The antibody Fv studied here covered a mixed surface of helices and loops on a PIN domain-containing protein from Halobacteria, where acidic side chains lay alongside hydrophobic ones. Every structure and every effect on binding described here was predicted by computation, and none was measured.

Target sequence: MSRYTADGVAMARYLIDRLPPAVDELFERAEQGIDVIEAPTVTVSEAIWTTVNKKEIAGVTVDTTPNAVLRGLVNDGPVQIAPADEQDLAVAGSLIDHYTLHDALLIANHRVRGTEAVITKDEAFASEATVWR

Starting Fv sequence: VH: EVQLQESGPSLVKPSQTLSLTCSVTGDGLSRKHLSWIRKFPGNKLEYMGYINTYIATLYHPSLKSRISITRDTSKNQHYLQLSSVTTEDTATYYCANSRLLYWGEGTLVTVSA VL: DIVLTQSPATLSVTPGDSVSLSCRASQSIDDELHWYQQKSHESPRLLIKYADQLVSGIPSRFSGSGSGTDFTLSINSVETEDFGMYFCQQSEMYPFTFGGGTKLEIK

Predicted starting complex, target first:
């Protein structure tokens, strides 16, 4: 059982069925209970904000609500929320010289929870194991 | 494994509404997002649209004024309605999951006076 | 809409021959091209996803290549069960579209 940390772009892409192949397989495995996809509150909030406020994501028309997104990701979907705690904040604090606050919180959650990789499109995570394509 | 089965009348008169049901059995999460596709005589395939209750329902632009795709979660059924049909709507109708990996067997609908 | 043009329309071959089927997109679709087989009285079956990824359970004699606008499905040593229709489909942009198909038939 492998554990992964998802960013907001990955979760938005999951909802609209626009994941690249490697990530699509990870989400399928998580739906089957074979692997675990976690997300910190900050990236879940980003996914909600993005899908509610954009008219189109990756060629797909979007018209949704915050509660529908949360149901699709968590209640009926494979994402498990991994809330940040004091340890997450301490690690994020050591990262803010090199990353945005959002990315520092994402990386901190990944490190504190010991997940195998971050599911992210962002190449700025040079020091982290990442999965996208 | 997901199993999909289309059902509905095989003959519809012009100007009426075509109504089809897709019944879904099998593993749960893949049942949330279904597409409808039709195959015309002459082997032309057309993606009609899909429903994603968490994000949106999407329709082919040429069908937007006549099509309705809906879901009954308590019955694990999806519905296609196509109003004001003509003989040009004669086709085999399929439901499929959002990744188009699992397809129903298809149902031929003939539109004829 | 993105138009997918398949060629040839019909391909007549003897079992054991190796063949290539072409699909060309009217604009770049990156790797968002998928290949289906449909035999008489059956539903379409996905063979290749994302241009070159073989679907689990599909024989390894099938392969795909290409990106952007030009894509190829290859069948190495055609078997008798391979005859039928082949369609490409793009998922880069709504509405999703299919090619007109290539009929693979016995010579």
């Amino acid at each position: 059982m492998s554990r992964y940390t998802a960013d907001g772009v990955a979760m938005a892409r999951y909802l609209i069925d626009r994941l690249p192949p490697a990530v699509d397989e990870l989400f399928e495995r998580a739906e089957q209970g074979i692997d675990v996809i976690e997300a910190p509150t900050v990236t879940v909030s980003e996914a909600i904000w993005t899908t509610v406020n954009k008219k189109e994501i990756a060629g797909v028309t979007v018209d949704t609500t915050p509660n529908a997104v949360l149901r699709g990701l968590v209640n009926d979907g494979p994402v498990q929320i991994a809330p940040a705690d004091e340890q997450d904040l301490a690690v994020a604090g050591s990262l803010i010289d090199h990353y945005t606050l959002h990315d520092a919180l994402l990386i901190a959650n990944h490190r504190v929870r010991g997940t195998e990789a971050v599911i992210t499109k962002d190449e700025a995570f040079a020091s982290e194991a990442t999965v996208w394509r | 494994e997901v199993q999909l089965q289309e059902s509905g009348p095989s003959l519809v008169k012009p100007s009426q509404t075509l109504s089809l049901t897709c019944s879904v059995t099998g593993d749960g999460l893949s049942r949330k997002h279904l597409s409808w596709i039709r195959k015309f005589p002459g082997n032309k395939l057309e993606y009609m649209g899909y429903i994603n209750t968490y994000i949106a329902t999407l329709y082919h632009p040429s069908l937007k004024s006549r099509i309705s795709i809906t879901r009954d979660t308590s019955k694990n059924q999806h519905y296609l309605q196509l109003s004001s049909v003509t003989t040009e709507d004669t086709a085999t109708y399929y439901c499929a999951n959002s990744r188009l990996l699992y397809w129903g067997e298809g149902t031929l609908v003939t539109v004829s006076a | 809409d993105i138009v997918l043009t398949q060629s040839p329309a019909t391909l007549s071959v003897t079992p054991g021959d190796s063949v290539s089927l072409s699909c060309r997109a009217s604009q770049s679709i990156d790797d968002e091209l998928h290949w289906y087989q449909q035999k008489s009285h059956e539903s379409p079956r996905l063979l290749i996803k994302y241009a070159d990824q073989l679907v689990s359970g599909i024989p390894s004699r099938f392969s795909g290549s290409g990106s952007g606008t030009d894509f190829t499905l290859s069948i190495n040593s055609v078997e008798t069960e391979d005859f039928g229709m082949y369609f490409c489909q793009q998922s880069e942009m709504y509405p999703f579209t299919f090619g007109g198909g290539t009929k693979l038939e016995i010579k």

Binder residues carry the prefix H: (heavy chain) or L: (light chain), target residues carry no prefix, and numbering is sequential along each chain. Each mutant was made from, and compared with, the best design up to that point, called the parent sequence.

The first mutant changed H:Tyr54 to Thr in CDR-H2. The starting Fv could not be placed reliably on the target, so the tyrosine had no assignable partners. In this binder, the change reduced predicted binding. The mutant's position was also uncertain, leaving no contacts to explain the loss.

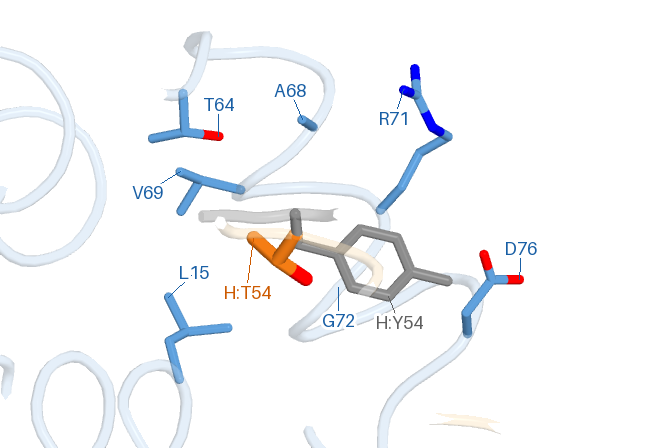
H:Tyr54 to Thr near Leu15, Thr64, Arg71 and Asp76, with the old side chain in gray, the new one in orange and target residues in blue. Each close-up shows one of several predicted models, with close polar atoms joined by dashes; the description keeps to bonds found in a majority of the models.

The second mutant combined H:Ile55 to Gln and H:Leu58 to Thr in CDR-H2 with L:Gln53 to Val in CDR-L2 and L:Phe96 to Gln in CDR-L3, all at positions without defined contacts. Applied to the parent sequence, these changes were predicted to disfavor binding. No dependable binding mode emerged. Three hydrophobic side chains had become polar, which may have removed useful packing surface.

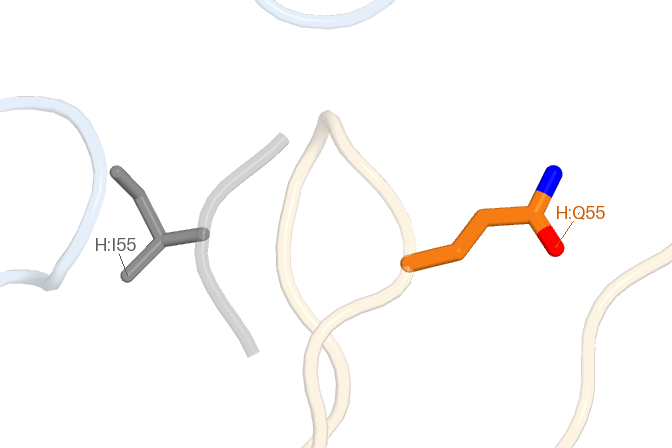
H:Ile55 to Gln, with the parent overlaid on the mutant and no target residue near enough to draw.

The third mutant changed H:Tyr54 to Asn, H:Ile55 to Leu, H:Leu58 to Gly and, in CDR-L1, L:Asp31 to Tyr. The partners of the original residues were again unknown. Given these changes, the binder was expected to bind the target worse. Its placement stayed unresolved, and no single change could be blamed.

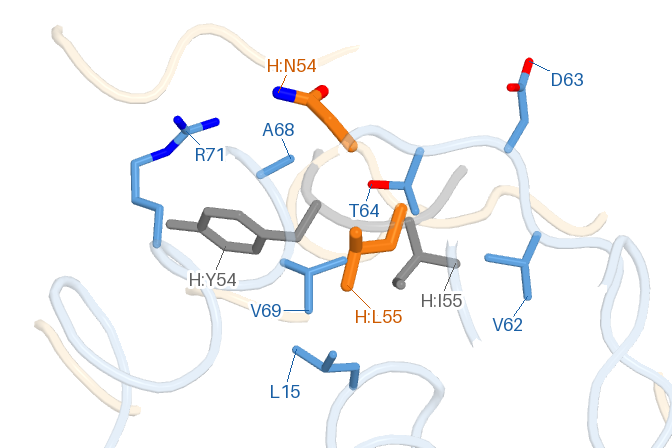
H:Ile55 to Leu and H:Tyr54 to Asn, shown with Leu15, Val62, Thr64 and Arg71.

The fourth mutant changed only H:Leu29 to Ile, at a CDR-H1 position with no established contact. This change left predicted binding about the same, and the parent sequence was kept. Moving the branch point of an aliphatic side chain was apparently too modest a step to settle the Fv on the target.

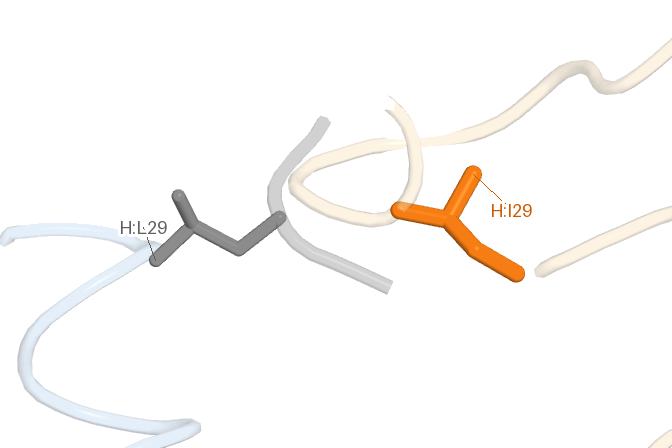
H:Leu29 to Ile, with the parent superimposed on the mutant and no target residue within drawing range.

The fifth mutant changed H:Tyr54 to Lys, H:Ile55 to Val and H:Thr57 to Ile, three CDR-H2 residues whose partners remained undefined. In the parent sequence, this set disfavored computed binding. The modelled complex was too uncertain to suggest a cause.

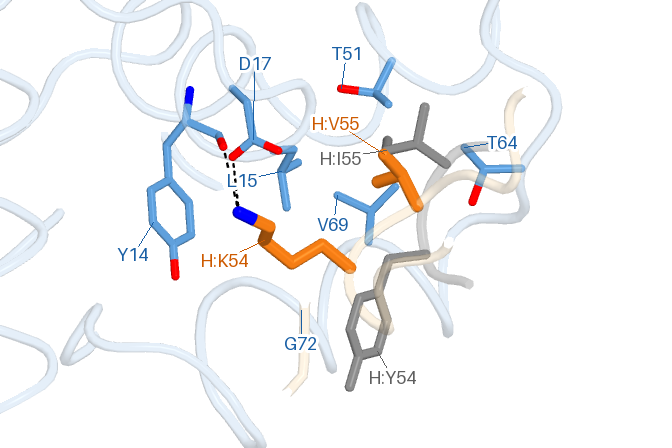
H:Ile55 to Val and H:Tyr54 to Lys, shown with Tyr14, Leu15, Asp17 and Thr64.

The sixth mutant joined H:His33 to Trp in CDR-H1, H:Ser98 to Gly and H:Arg99 to Gly in CDR-H3, and L:Tyr50 to Ile in CDR-L2. None of the old residues had reliable contacts. With these changes, the binder was predicted to bind less well, and it still lacked a clear position. Two adjacent glycines may have loosened CDR-H3, and losing a positive charge may have been costly against an acidic target.

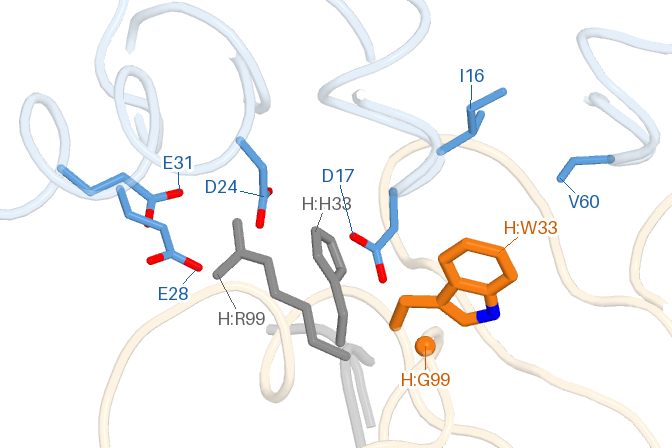
H:His33 to Trp and H:Arg99 to Gly, shown with Ile16, Asp17, Asp24 and Glu28.

The seventh mutant changed H:Asn52 to Ala, another CDR-H2 residue without known partners. In this binder, the change boosted predicted binding, and the mutant became the parent sequence. The Fv now took up a defined position, with H:Ala52 resting against Ile16. A small nonpolar side chain probably let the loop approach this hydrophobic residue without burying a polar amide.

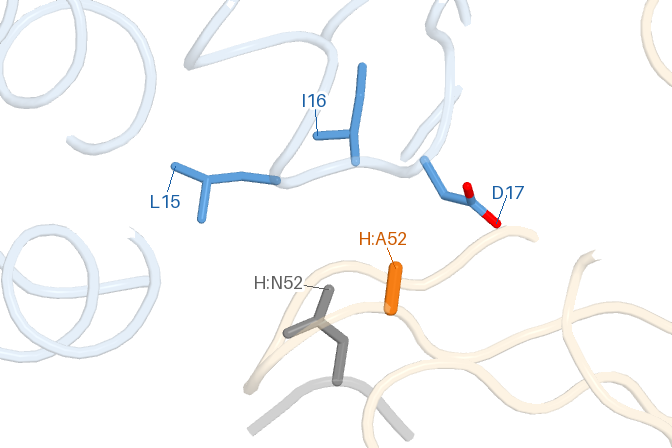
H:Asn52 to Ala beside Leu15, Ile16 and Asp17.

The eighth mutant changed H:Ser30 to Arg in CDR-H1, along with H:Ala56 to Gly and H:Leu58 to Ala. The serine had made no consistent contact, whereas H:Ala56 had lain against Ile16 and H:Leu58 against Val60. Applied to the parent sequence, the changes strongly favored predicted binding, and all three were carried forward.

H:Arg30 formed salt bridges with Asp24 and Glu31, hydrogen-bonded to the Asp24 backbone and leaned on Glu28. H:Gly56 only grazed Val60, Thr61 and Asp63, while H:Ala58 kept the Val60 contact. Elsewhere, H:Arg31 gained a salt bridge with Asp17, H:His33 bonded to the Leu15 backbone, and H:Ile55 lost contact with Thr64. Pairing an arginine with an acidic helix was a plausible source of the gain, although the smaller CDR-H2 side chains may also have helped.

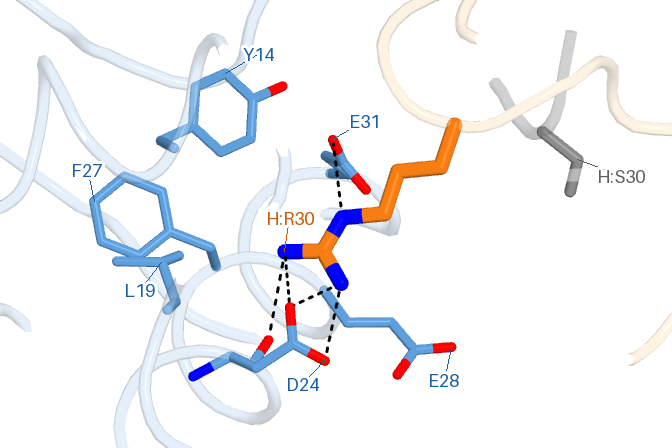
H:Ser30 to Arg, shown with Asp24, Phe27, Glu28 and Glu31.

The ninth mutant changed H:His33 to Gln, H:Tyr54 to Lys, L:Glu32 to Tyr in CDR-L1 and L:Tyr94 to Phe in CDR-L3. H:His33 had bonded to the Leu15 backbone, and H:Tyr54 had touched Arg71 and Gly72 while hydrogen-bonding with Thr64 and Asp76. L:Glu32 had lacked a stable partner. L:Tyr94 had bonded to the backbones of Ile16 and Ala58 and contacted Arg18, Gly59 and Val60. Given these four changes, the binder was expected to bind the target better, and it became the parent sequence.

H:Gln33 now met Asp17, and H:Lys54 lay along Tyr14, Leu15 and Gly72 while bonding to the Asp76 backbone. L:Tyr32 rested on Pro21, whereas L:Phe94 made only glancing contacts. H:Thr53 gained hydrogen bonds to Asp17 as H:Arg31 left it. The new pairing of an aromatic ring with proline may have helped offset the lost bonds. Lysine at H:54 had also appeared in the unsuccessful fifth mutant, so its own contribution remained unclear.

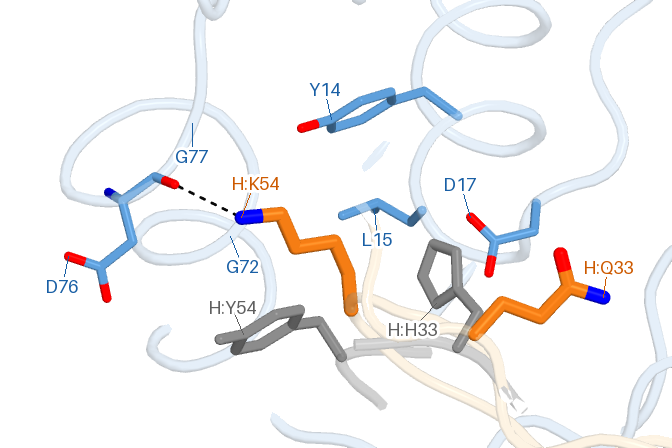
H:Tyr54 to Lys and H:His33 to Gln near Tyr14, Leu15, Asp17 and Asp76, with the parent overlaid on the mutant.

The tenth mutant changed H:Gly56 to Asp, where the glycine had lightly brushed Val60 and Thr61. In this binder, that single change sharply reduced predicted binding. The Fv could no longer be placed with confidence. The loop probably had little room for a charged side chain here, and repulsion from nearby Asp63 or the loss of glycine's backbone freedom may have added to the cost.

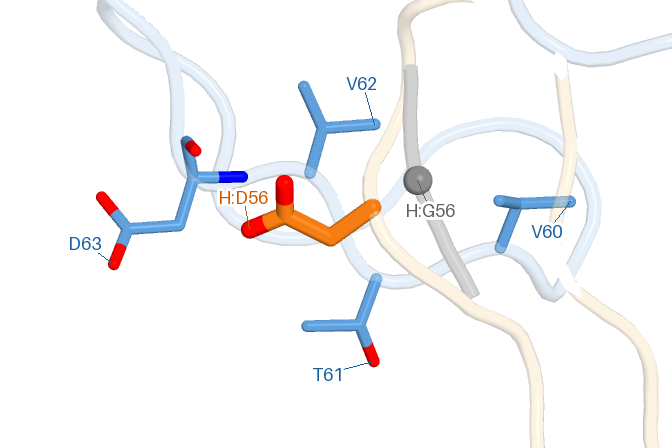
H:Gly56 to Asp in an overlay of mutant and parent, shown with Val60, Thr61, Val62 and Asp63.

The eleventh mutant changed H:Gln33 to Arg, H:Thr53 to His, H:Ala58 to Thr and L:Tyr32 to Phe. The first two residues had engaged Asp17, the third Val60 and the fourth Pro21. Introduced into the parent sequence, the set heavily disfavored computed binding. The defined binding mode disappeared. Two larger side chains around Asp17 might have crowded the interface, but their effects were not separated from the others.

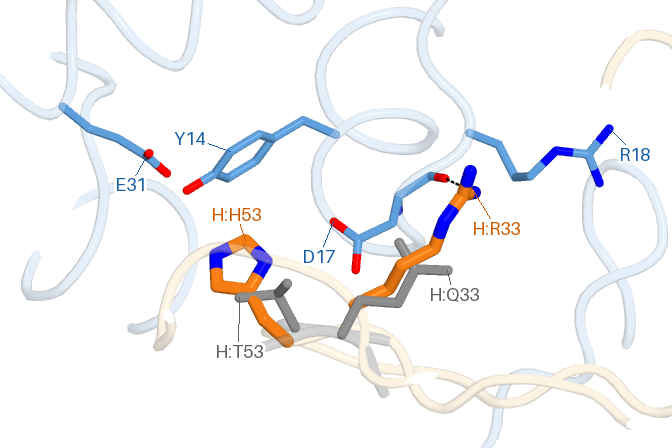
H:Thr53 to His and H:Gln33 to Arg, shown with Tyr14, Asp17, Arg18 and Glu31.

The twelfth mutant changed H:Arg31 to Val, H:Ala52 to Asn and H:Thr53 to Asn. In the parent sequence, H:Arg31 had formed salt bridges with Asp24 and Glu31, H:Ala52 had sat against Ile16 and Asp17, and H:Thr53 had hydrogen-bonded to Asp17. With these changes, the binder was expected to bind far worse.

Neither H:Val31 nor H:Asn53 held a lasting contact. H:Asn52 bonded to Asp17 and the Leu15 backbone, H:Gln33 and H:Lys54 gained polar contacts with Asp17, and H:Lys32 paired with Glu31. These additions evidently did not compensate. Since alanine alone had outperformed asparagine at H:52, the reversal was a likely contributor.

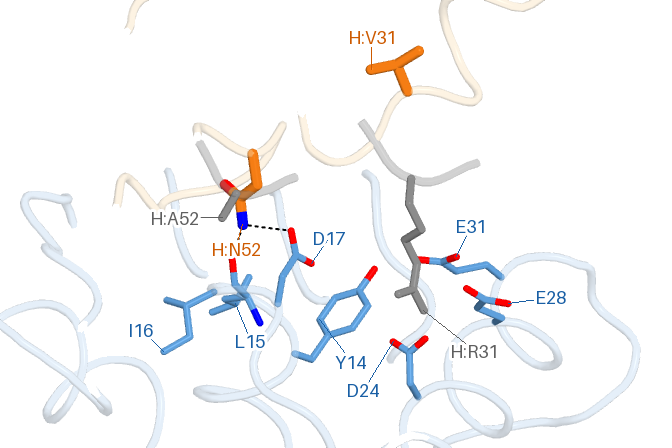
H:Ala52 to Asn and H:Arg31 to Val, shown with Ile16, Asp17, Asp24 and Glu31.

The thirteenth mutant changed H:Arg31 to Lys, H:Thr53 to Asn and H:Ile55 to Leu. The arginine had paired with Asp24 and Glu31, and the threonine with Asp17. H:Ile55 had nestled among Leu15, Thr51, Val62 and Thr64, with a main-chain hydrogen bond to Leu15. In this binder, the changes boosted predicted binding, and all were retained.

H:Leu55 reproduced the isoleucine's contacts, and H:Asn53 kept a backbone bond to Asp17. H:Lys31 had no regular partner and H:Gln33 left Asp17, but H:Arg30 regained its salt bridge with Asp24, and H:Leu29 settled against Glu28 and Gln32. CDR-H1 may therefore have fitted the helix better. The result also suggested that H:Asn53 alone did not explain the preceding loss.

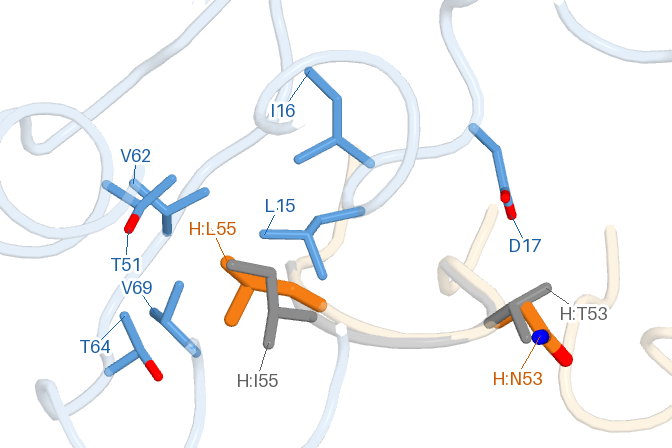
H:Ile55 to Leu and H:Thr53 to Asn, shown with Leu15, Asp17, Thr51, Val62 and Thr64.

The fourteenth mutant changed H:Leu29 to Ser, H:Ala52 to Asn and, in CDR-L3, L:Glu92 to Tyr. H:Leu29 had contacted Glu28 and Gln32, H:Ala52 had touched Ile16 and Asp17, and L:Glu92 had made a backbone hydrogen bond to Arg18. Applied to the parent sequence, these changes strongly disfavored predicted binding. No reliable complex remained. Asparagine at H:52 was again a suspect, although the other two changes could have shared the blame.

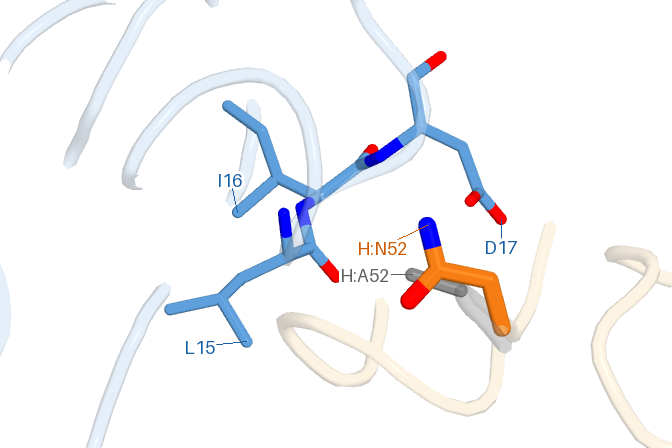
H:Ala52 to Asn in an overlay of mutant and parent, beside Leu15, Ile16 and Asp17.

The thirteenth mutant was the best design overall, with a confidently modelled interface and far better predicted binding than the starting Fv.

Final Fv sequence: VH: EVQLQESGPSLVKPSQTLSLTCSVTGDGLRKKQLSWIRKFPGNKLEYMGYIANKLGTAYHPSLKSRISITRDTSKNQHYLQLSSVTTEDTATYYCANSRLLYWGEGTLVTVSA VL: DIVLTQSPATLSVTPGDSVSLSCRASQSIDDYLHWYQQKSHESPRLLIKYADQLVSGIPSRFSGSGSGTDFTLSINSVETEDFGMYFCQQSEMFPFTFGGGTKLEIK

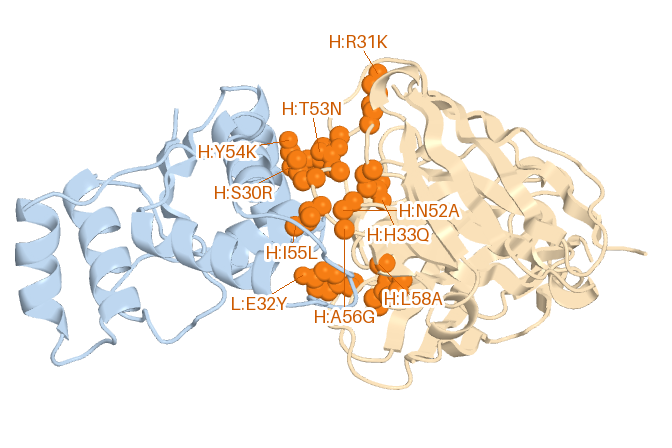
The whole final complex, with the target in pale blue, the binder in pale orange and side chains that differ from the start as orange spheres.

Taken together, the predictions favored a CDR-H2 fitted closely against Tyr14 to Asp17, with small, nonpolar alanine at H:52 as the only gain traced to a single change. The favored loop placed an aliphatic side chain at H:55 among Leu15, Thr51, Val62 and Thr64, a long lysine at H:54 reaching the Asp76 backbone, and small residues at H:56 and H:58. Backbone hydrogen bonds from H:53, H:55 and H:57 secured it, and H:Tyr50 bonded to the Ile16 backbone.

At the acidic helix, the predictions favored positive charge, with H:Arg30 bridging Asp24 and Glu31, H:Arg99 also pairing with Asp24, and H:Leu29 packed alongside. The light chain supplied aromatic rings, L:Tyr32 and L:Tyr50 against Pro21 and L:Phe96 against Arg18. The clearest things to avoid were asparagine at H:52 and aspartate at H:56. Bulky residues at H:33 and H:53 and a small polar residue at H:29 also accompanied predicted losses, although only in combination with other changes.